# Side-chain swaps in a minibinder against a cell wall galactomannoprotein

The target is the antigenic cell wall galactomannoprotein of Conoideocrella luteorostrata, possibly a single domain of it: MLVKSVLGAAVFAATALADLTSVNNALIKINKDIGSLNTTINGWDGQLFSAIPILAQSWGLEGTIKSGTKTADSSGPLNFDETLVIADSTADVAISAHSILANMVATKPKFDKIIVGTPFALGILKNLRNETAALATSIISKVPAELQPIAKELVGGIDADFAAAVKTYGG

The starting binder has 63 residues: SRKKLMLRLFKSFKKAANAFAGIDDDDEDEEEDEEDDAAHLEQLDLIMASMTDEELEELDKKL

Predicted structure:
């Protein structure tokens, strides 16, 4: 009886601490993977065969974002202090997202020289935009109601960067 | 056939993507992946339309 009660309490407490940590770690990993993909784009020589790692890594980044969405979906509501931690990590993601999307726009002349380069880049952008929107929706649903408008504004900035890049590639 | 090669490349890309992301292949939910698979197959079909069968076989070996 007492051992079962202690084990139940320990599991319950560990789950509560894991919510913030898991969501925050998911954002940190997304930020890292954005940086890695951005480095790959920076090193690309403009040829189709050497663009293949960009596609594979974009699929990988989609997976990292989806894993983050599942983590956020499983989280309980975040309190005010936990939301401030998440906001800080989200701001870091926004900076990295802005950088990679600006880099994709700057790289458009290289994609234009490949027969299928423009639809290739556009597909990457649209898929990542969709996954990012799903993550944002999930995280915002866990944020205290009074902070949700501020969270939506921050996320809206990320989506605006996606929209500009998509428009540049003819989307 | 090109369809068999496409499906083999699809699996190779998924493996490379998971390695990049550090995602265990066993953790993927197959039901939730069907819409993603369709989008990924469209991207792969786009690339395959611009490559010869020899180039695609070389790509598969590198992945």
């Amino acid at each position: 009886m007492l051992v079962k009660s202690v084990l139940g309490a320990a599991v319950f407490a560990a789950t509560a601490l894991a919510d913030l940590t898991s969501v925050n770690n998911a954002l940190i990993k997304i930020n890292k993977d954005i940086g890695s993909l951005n480095t790959t784009i920076n090193g690309w020589d403009g040829q189709l065969f050497s663009a293949i790692p960009i596609l594979a890594q974009s699929w990988g980044l989609e997976g990292t974002i989806k894993s983050g969405t599942k983590t956020a979906d499983s989280s309980g509501p975040l309190n005010f202090d936990e939301t401030l931690v998440i906001a800080d990590s989200t701001a870091d993601v926004a900076i990295s997202a802005h950088s990679i999307l600006a880099n994709m726009v700057a790289t458009k002349p290289k994609f234009d020289k490949i027969i299928v380069g423009t639809p290739f880049a556009l597909g990457i952008l649209k898929n990542l935009r969709n996954e990012t929107a799903a993550l944002a929706t999930s995280i915002i649903s866990k944020v205290p109601a009074e902070l949700q408008p501020i969270a939506k504004e921050l996320v809206g900035g990320i989506d605006a960067d996606f929209a500009a890049a998509v428009k540049t590639y003819g989307g | 056939s090109r369809k068999k090669l496409m499906l083999r490349l699809f699996k190779s890309f998924k493996k490379a993507a998971n390695a990049f992301a550090g995602i265990d292949d066993d953790d993927e939910d197959e039901e939730e992946d069907e819409e993603d698979d369709a989008a990924h197959l469209e991207q792969l079909d786009l690339i395959m339309a611009s490559m010869t069968d020899e180039e695609l076989e070389e790509l598969d070996k590198k992945l």

The site on the target is mostly helical. Its hydrophobic stretch includes Leu48, Phe49, Ile52, Leu55, Ala56 and Trp59, with Val116, Pro119 and Phe120 alongside. Around target Gly60 and Gly63 lies a more polar region that includes Lys29, Asp33, Gln57, Glu62, Lys66 and Lys70.

Every structure and outcome here is computed, and none is measured in a lab. Each round makes swaps in the template, the best binder so far.

## Round 1: Leu59His

Binder Leu59, in helix 4, rests against target Phe49 and Ile52. With Leu59His, would the complex be more or less stable?

Prediction: Much less stable, so the template stays. No reliable bound arrangement emerges. Polar histidine probably suits these hydrophobic neighbours poorly.

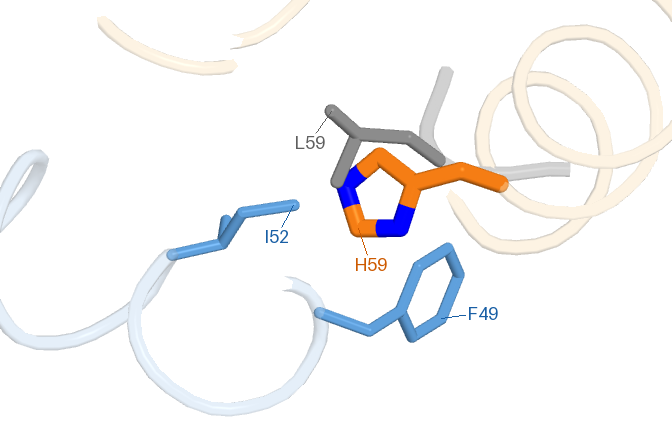
Leu59His beside target Phe49 and Ile52, with the old side chain gray, the new one orange and target residues blue. Dashes in these pictures mark polar contacts in a single prediction; the text goes by what most predictions agree on, which may be fewer bonds.

## Round 2: Phe20Leu

Binder Phe20, in helix 1, lies against target Asp33, Ser36, Gln57 and Gly60. Would Phe20Leu be worth keeping?

Prediction: No, modelled binding declines sharply. Leucine packs only against target Gln57, and the backbone hydrogen bond to target Lys29 shifts from binder Ala21 to Leu20. A flat ring likely covers the surface over glycine better.

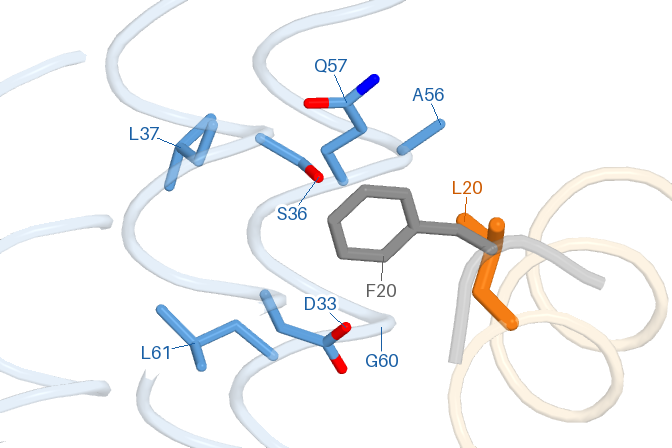
Phe20Leu near target Asp33, Ser36, Gln57 and Gly60.

## Round 3: Phe10Arg + Asp36Trp

Binder Phe10, in helix 1, touches target Trp59. Binder Asp36, in helix 3, forms a salt bridge with target Lys66 but sits near the like-charged Glu131. Is Phe10Arg + Asp36Trp favourable for binding?

Prediction: No, unfavourable. Binder Trp36 hydrogen-bonds to target Glu62, while the arginine only grazes target Trp59. The cost may lie in the lost aromatic packing, the lost salt bridge or both.

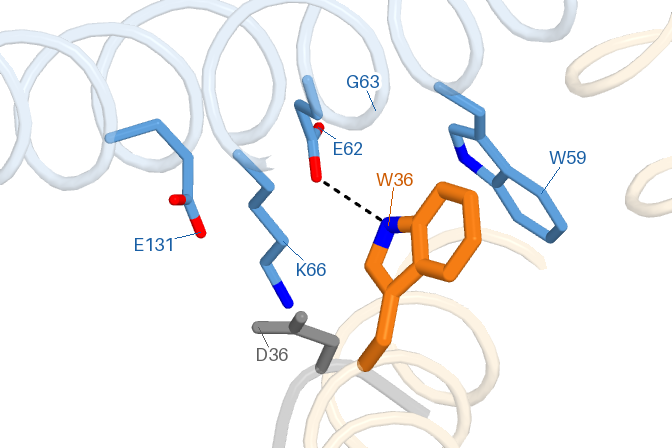
Asp36Trp near target Glu62, Lys66 and Glu131.

## Round 4: Phe13His + Ala16Val + His40Phe

In binder helix 1, Phe13 contacts target Ile52, Leu55, Ala56 and Trp59, while binder Ala16 brushes target Ala56. Binder His40, in helix 3, touches target Trp59 and hydrogen-bonds to Glu62. Does this variant bind more tightly or more loosely than the template?

Prediction: Far more loosely, with no dependable placement on the target. Phenylalanine cannot make histidine's hydrogen bond, which may contribute, but the swaps cannot be judged separately.

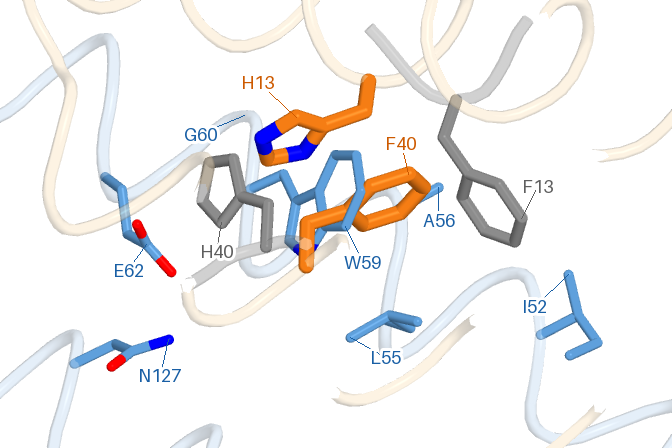
Phe13His + His40Phe laid onto the template's pose, near target Ile52, Trp59 and Glu62.

## Round 5: Leu59Tyr

Binder Leu59 still sits against target Phe49 and Ile52. With Leu59Tyr, does the binder hold on any differently?

Prediction: Yes, it loses much of its hold. Tyrosine keeps the same partners, but binder Leu46 leaves target Phe120 and binder Ile47 leaves target Ile52. Together with histidine's result, this suggests that a polar ring fits here less well than leucine.

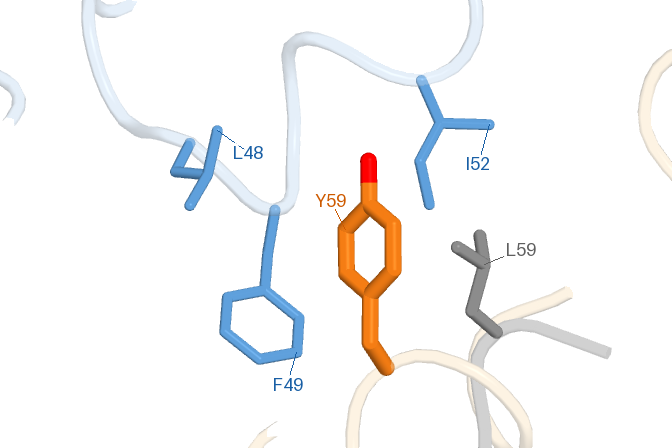
Leu59Tyr beside target Leu48, Phe49 and Ile52.

## Round 6: Lys14Leu + Phe20Gln + Leu46Tyr

Binder Lys14, in helix 1, leans on target Trp59, and binder Phe20 covers the area around target Gly60. Binder Leu46, in helix 3, meets target Val116, Pro119 and Phe120. Would these swaps make the complex more or less stable?

Prediction: Much less stable. The leucine hardly reaches target Trp59, the glutamine gives up target Ser36 and Gln57, and the tyrosine misses target Phe120. Round 2 makes the loss of binder Phe20 a plausible cause, though it is not isolated here.

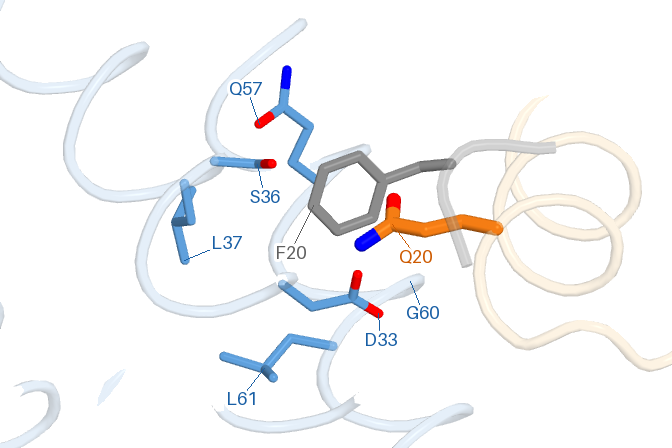
Phe20Gln near target Asp33, Ser36, Gln57 and Gly60.

## Round 7: Phe13Val + Ile47Leu

Binder Phe13 spans target Ile52, Leu55, Ala56 and Trp59. Binder Ile47, in helix 3, contacts target Ile52, Leu55 and Phe120. Would Phe13Val + Ile47Leu be worth keeping?

Prediction: Yes, computed binding improves, and this becomes the template. The valine keeps target Ala56 and Trp59, and the leucine trades target Leu55 for Leu48. Binder Leu44 gains target Leu55 and Trp59, and binder Ser50 gains target Leu48, although some contacts elsewhere lapse. Removing the ring may let helix 3 settle differently, but either swap could be responsible.

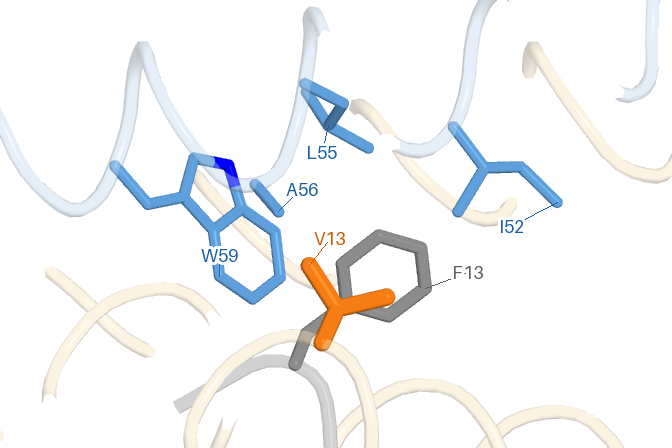
Phe13Val near target Ile52, Leu55, Ala56 and Trp59.

## Round 8: Glu32Phe

Binder Glu32, in a loop, only skims target Lys70. Is Glu32Phe a favourable change?

Prediction: About neutral, so the template keeps glutamate. The ring finds no lasting partner, which may be why it adds nothing. Binder Ile23 loses target Gly63, and binder Leu44 loses target Leu55, at little apparent cost.

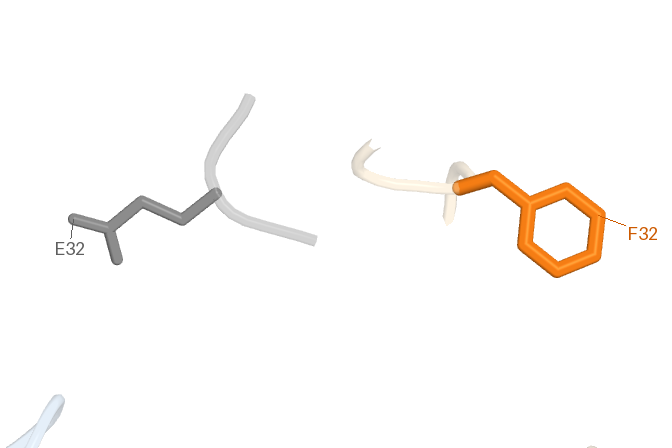
Glu32Phe with the old binder laid onto the new pose and no target residue close enough to draw.

## Round 9: Glu55Pro

Binder Glu55, in helix 4, lightly touches target Leu48 and Phe49. Does the Glu55Pro variant bind more tightly or more loosely?

Prediction: More loosely. Proline does pack against target Phe49, so the contacts do not explain the decline. Its constrained backbone may disturb the helix.

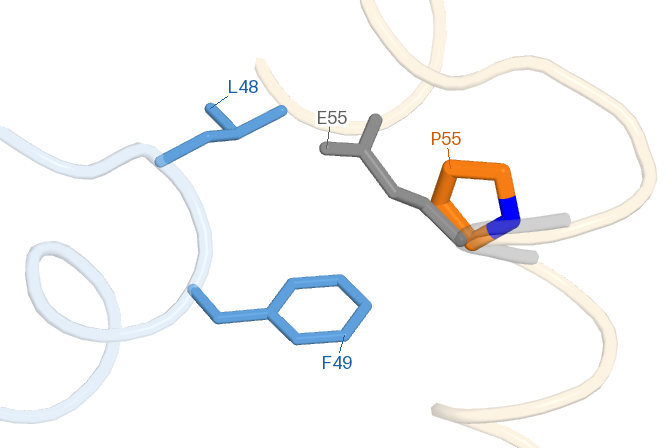
Glu55Pro beside target Leu48 and Phe49.

## Round 10: Ala21Phe + Asp36Asn

Binder Ala21, in helix 1, sits on target Gly60 and makes a backbone hydrogen bond to target Lys29. Binder Asp36 pairs with target Lys66. Do these swaps change the binder's hold?

Prediction: Yes, it weakens. The new ring contacts target Asp33, Gln57 and Gly60, while binder Phe20 loses target Asp33 and Gly60, suggesting competition for one surface. Asparagine replaces the salt bridge with a hydrogen bond, which may also cost something.

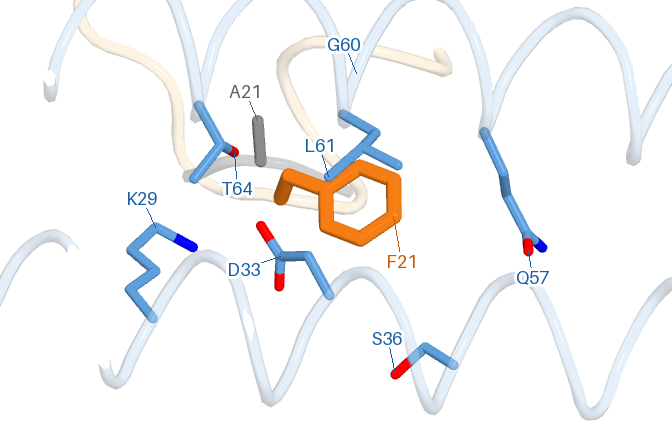
Ala21Phe near target Lys29, Asp33, Gln57 and Gly60.

## Round 11: Val13Ala + Leu44Phe + Met51Arg

Binder Val13 touches target Ala56 and Trp59, binder Leu44 in helix 3 meets target Leu55 and Trp59, and binder loop residue Met51 lies on target Leu48 and Phe49. Would the swapped complex be more or less stable?

Prediction: Much less stable. Alanine loses target Ala56, while phenylalanine and arginine retain their predecessors' partners. Thinner packing or a charge against hydrophobic side chains could be to blame.

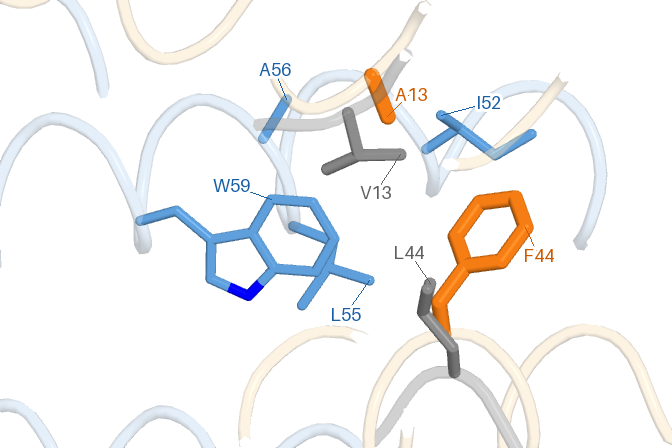
Val13Ala + Leu44Phe near target Ile52, Leu55, Ala56 and Trp59.

## Round 12: Leu9Phe + Glu31Leu + Ala39Lys

Binder Leu9 in helix 1 and Glu31 in helix 2 have no consistent target contact. Binder Ala39, in helix 3, just reaches target Asn127. Would these swaps be worth keeping?

Prediction: Yes, modelled binding improves, and all three enter the template. Binder Phe9 picks up target Ile52 as binder Leu47 releases it. The lysine grazes target Asn127 and Asn130, and binder Leu31 has no steady partner. The ring's hydrophobic packing may help, but its share is unknown.

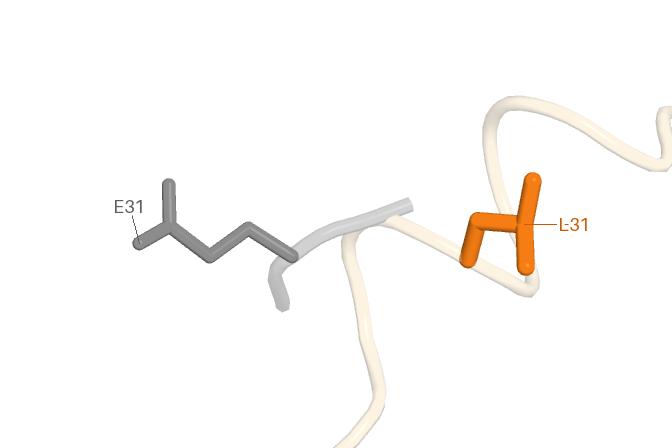
Glu31Leu with the old binder laid onto the new pose and no target residue near enough to show.

## Round 13: Lys14Val + Ala17Ile + Leu44Trp

Binder Lys14 brushes target Trp59, and binder Leu44 packs against that ring. Binder Ala17, in helix 1, contacts target Ala56 and Trp59. Is this combination favourable for binding?

Prediction: No, strongly unfavourable. The binder has no trustworthy docked position, so new contacts cannot be read. Added bulk may crowd target Trp59, and beta-branched residues may weaken helix 1.

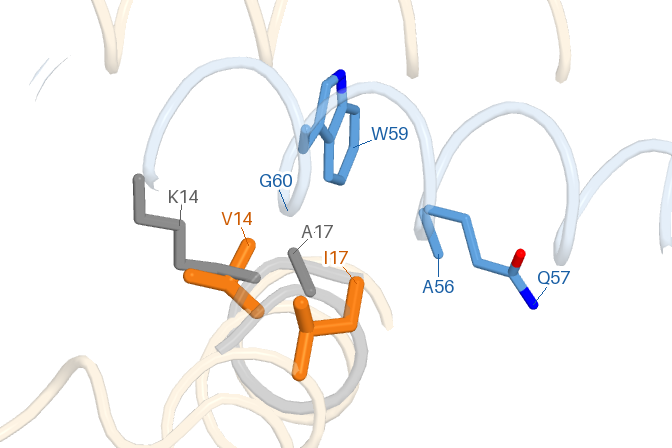
Lys14Val + Ala17Ile near target Ala56, Gln57, Trp59 and Gly60.

## Round 14: Ala21Trp + Ser50Val + Met51Val

Binder Ala21 contacts target Lys29 and Gly60. Binder Ser50, in helix 3, touches target Leu48 and hydrogen-bonds to the backbone of target Ile115. Binder Met51 covers target Leu48 and Phe49. Does this variant bind more tightly or more loosely?

Prediction: Far more loosely. Tryptophan meets target Asp33 and Gln57 instead, the hydrogen bonds to target Lys29 and Ile115 disappear, and neither valine reaches target Leu48. Any of these changes might matter.

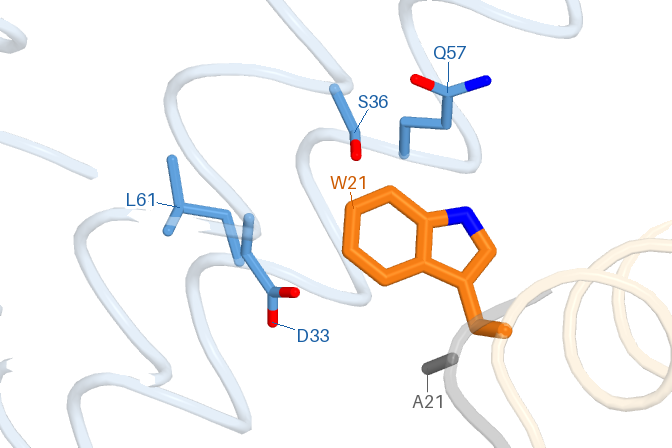
Ala21Trp near target Asp33, Ser36 and Gln57, with the old binder laid onto the new pose.

## Round 15: Glu32Phe

In the present template, binder Glu32 has no steady target partner. With Glu32Phe, does the binder hold on any differently?

Prediction: Yes, it holds on better, and this becomes the template. The ring lies against target Glu62, Gly63 and Lys66. Binder Glu30 gains a salt bridge to target Lys70, and binder Leu31 a backbone hydrogen bond to target Lys66. Since the same swap is neutral in round 8, the round 12 swaps, perhaps the adjacent leucine especially, likely help this loop reach the target.

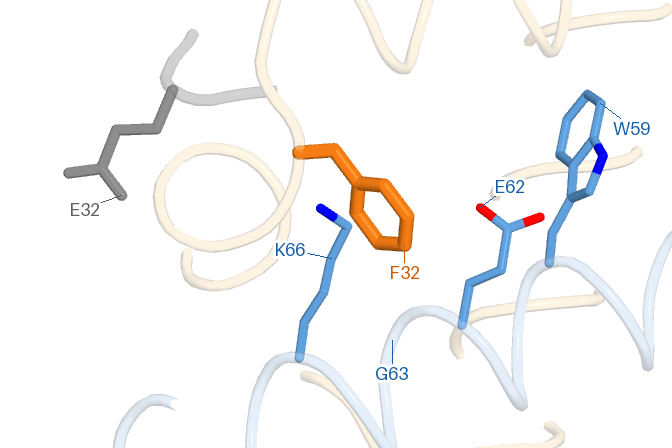
Glu32Phe near target Glu62, Gly63 and Lys66, with the old binder laid onto the new pose.

## Round 16: Phe20Glu + Gln43Val

Binder Phe20 covers target Asp33, Ser36, Gln57 and Gly60. Binder Gln43, in helix 3, touches target Leu55 and hydrogen-bonds to Trp59. Would these swaps leave the complex more or less stable?

Prediction: Less stable. Glutamate retains only target Gln57, now with a hydrogen bond. Valine contacts target Phe120 and Gly123 but forfeits the bond to Trp59. Losing that bond and the ring probably outweighs the gains.

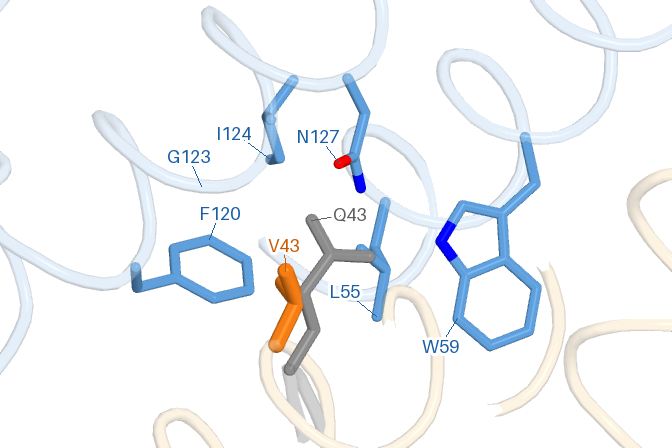
Gln43Val near target Leu55, Trp59, Phe120 and Gly123.

## Round 17: Ala17Leu + Glu58Asp

Binder Ala17 nestles against target Ala56 and Trp59, and binder Glu58, in helix 4, touches target Phe49. Would Ala17Leu + Glu58Asp be worth keeping?

Prediction: No, expected binding falls steeply. Aspartate keeps target Phe49, but leucine loses target Ala56, and binder Phe20 slips off target Asp33 and Ser36. The larger side chain may prop helix 1 away, consistent with round 13, though neither round changes position 17 alone.

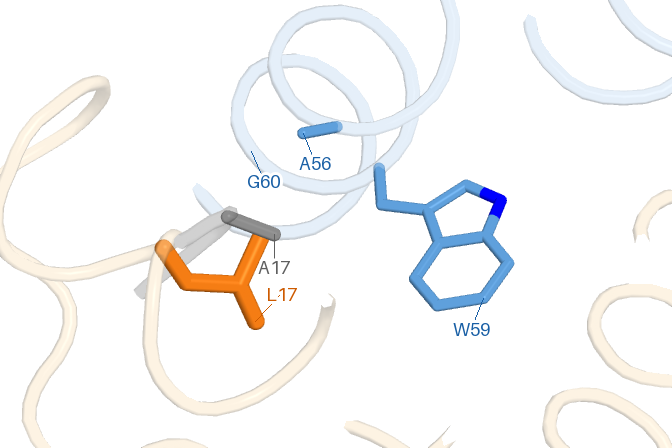
Ala17Leu near target Ala56, Trp59 and Gly60.

## The resulting design

The best design comes from round 15 and carries Leu9Phe + Phe13Val + Glu31Leu + Glu32Phe + Ala39Lys + Ile47Leu. It is predicted to bind far better than the start, with a confidently modelled interface.

Its sequence is: SRKKLMLRFFKSVKKAANAFAGIDDDDEDELFDEEDDAKHLEQLDLLMASMTDEELEELDKKL

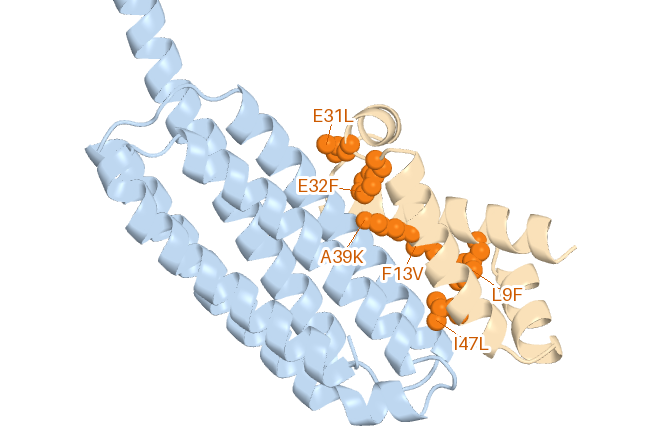
The final complex, with the target pale blue, the binder pale orange and side chains that differ from the start as orange spheres.

## What this target wants from a binder

The predictions favour a close fit around target Trp59, supplied by binder Phe10, Val13, Ala17, His40, Gln43 and Leu44. Within that group, histidine and glutamine add hydrogen bonds to target Glu62 and Trp59, respectively. Nearby, hydrophobic binder residues Phe9, Leu46, Leu47, Met51 and Leu59 cover target Leu48, Phe49, Ile52 and the patch around Phe120.

Phenylalanine is favoured at binder positions 20 and 32, over target Gly60 and Gly63, though the latter helps only in the template carrying the round 12 swaps. Acidic side chains at binder positions 30 and 36 complement target Lys70 and Lys66.

The predictions argue against removing the binder's ring at position 20, placing a polar ring at 59 or putting proline at 55. Combined swaps also suggest, less firmly, keeping binder positions 17 and 21 small and position 51 long and uncharged.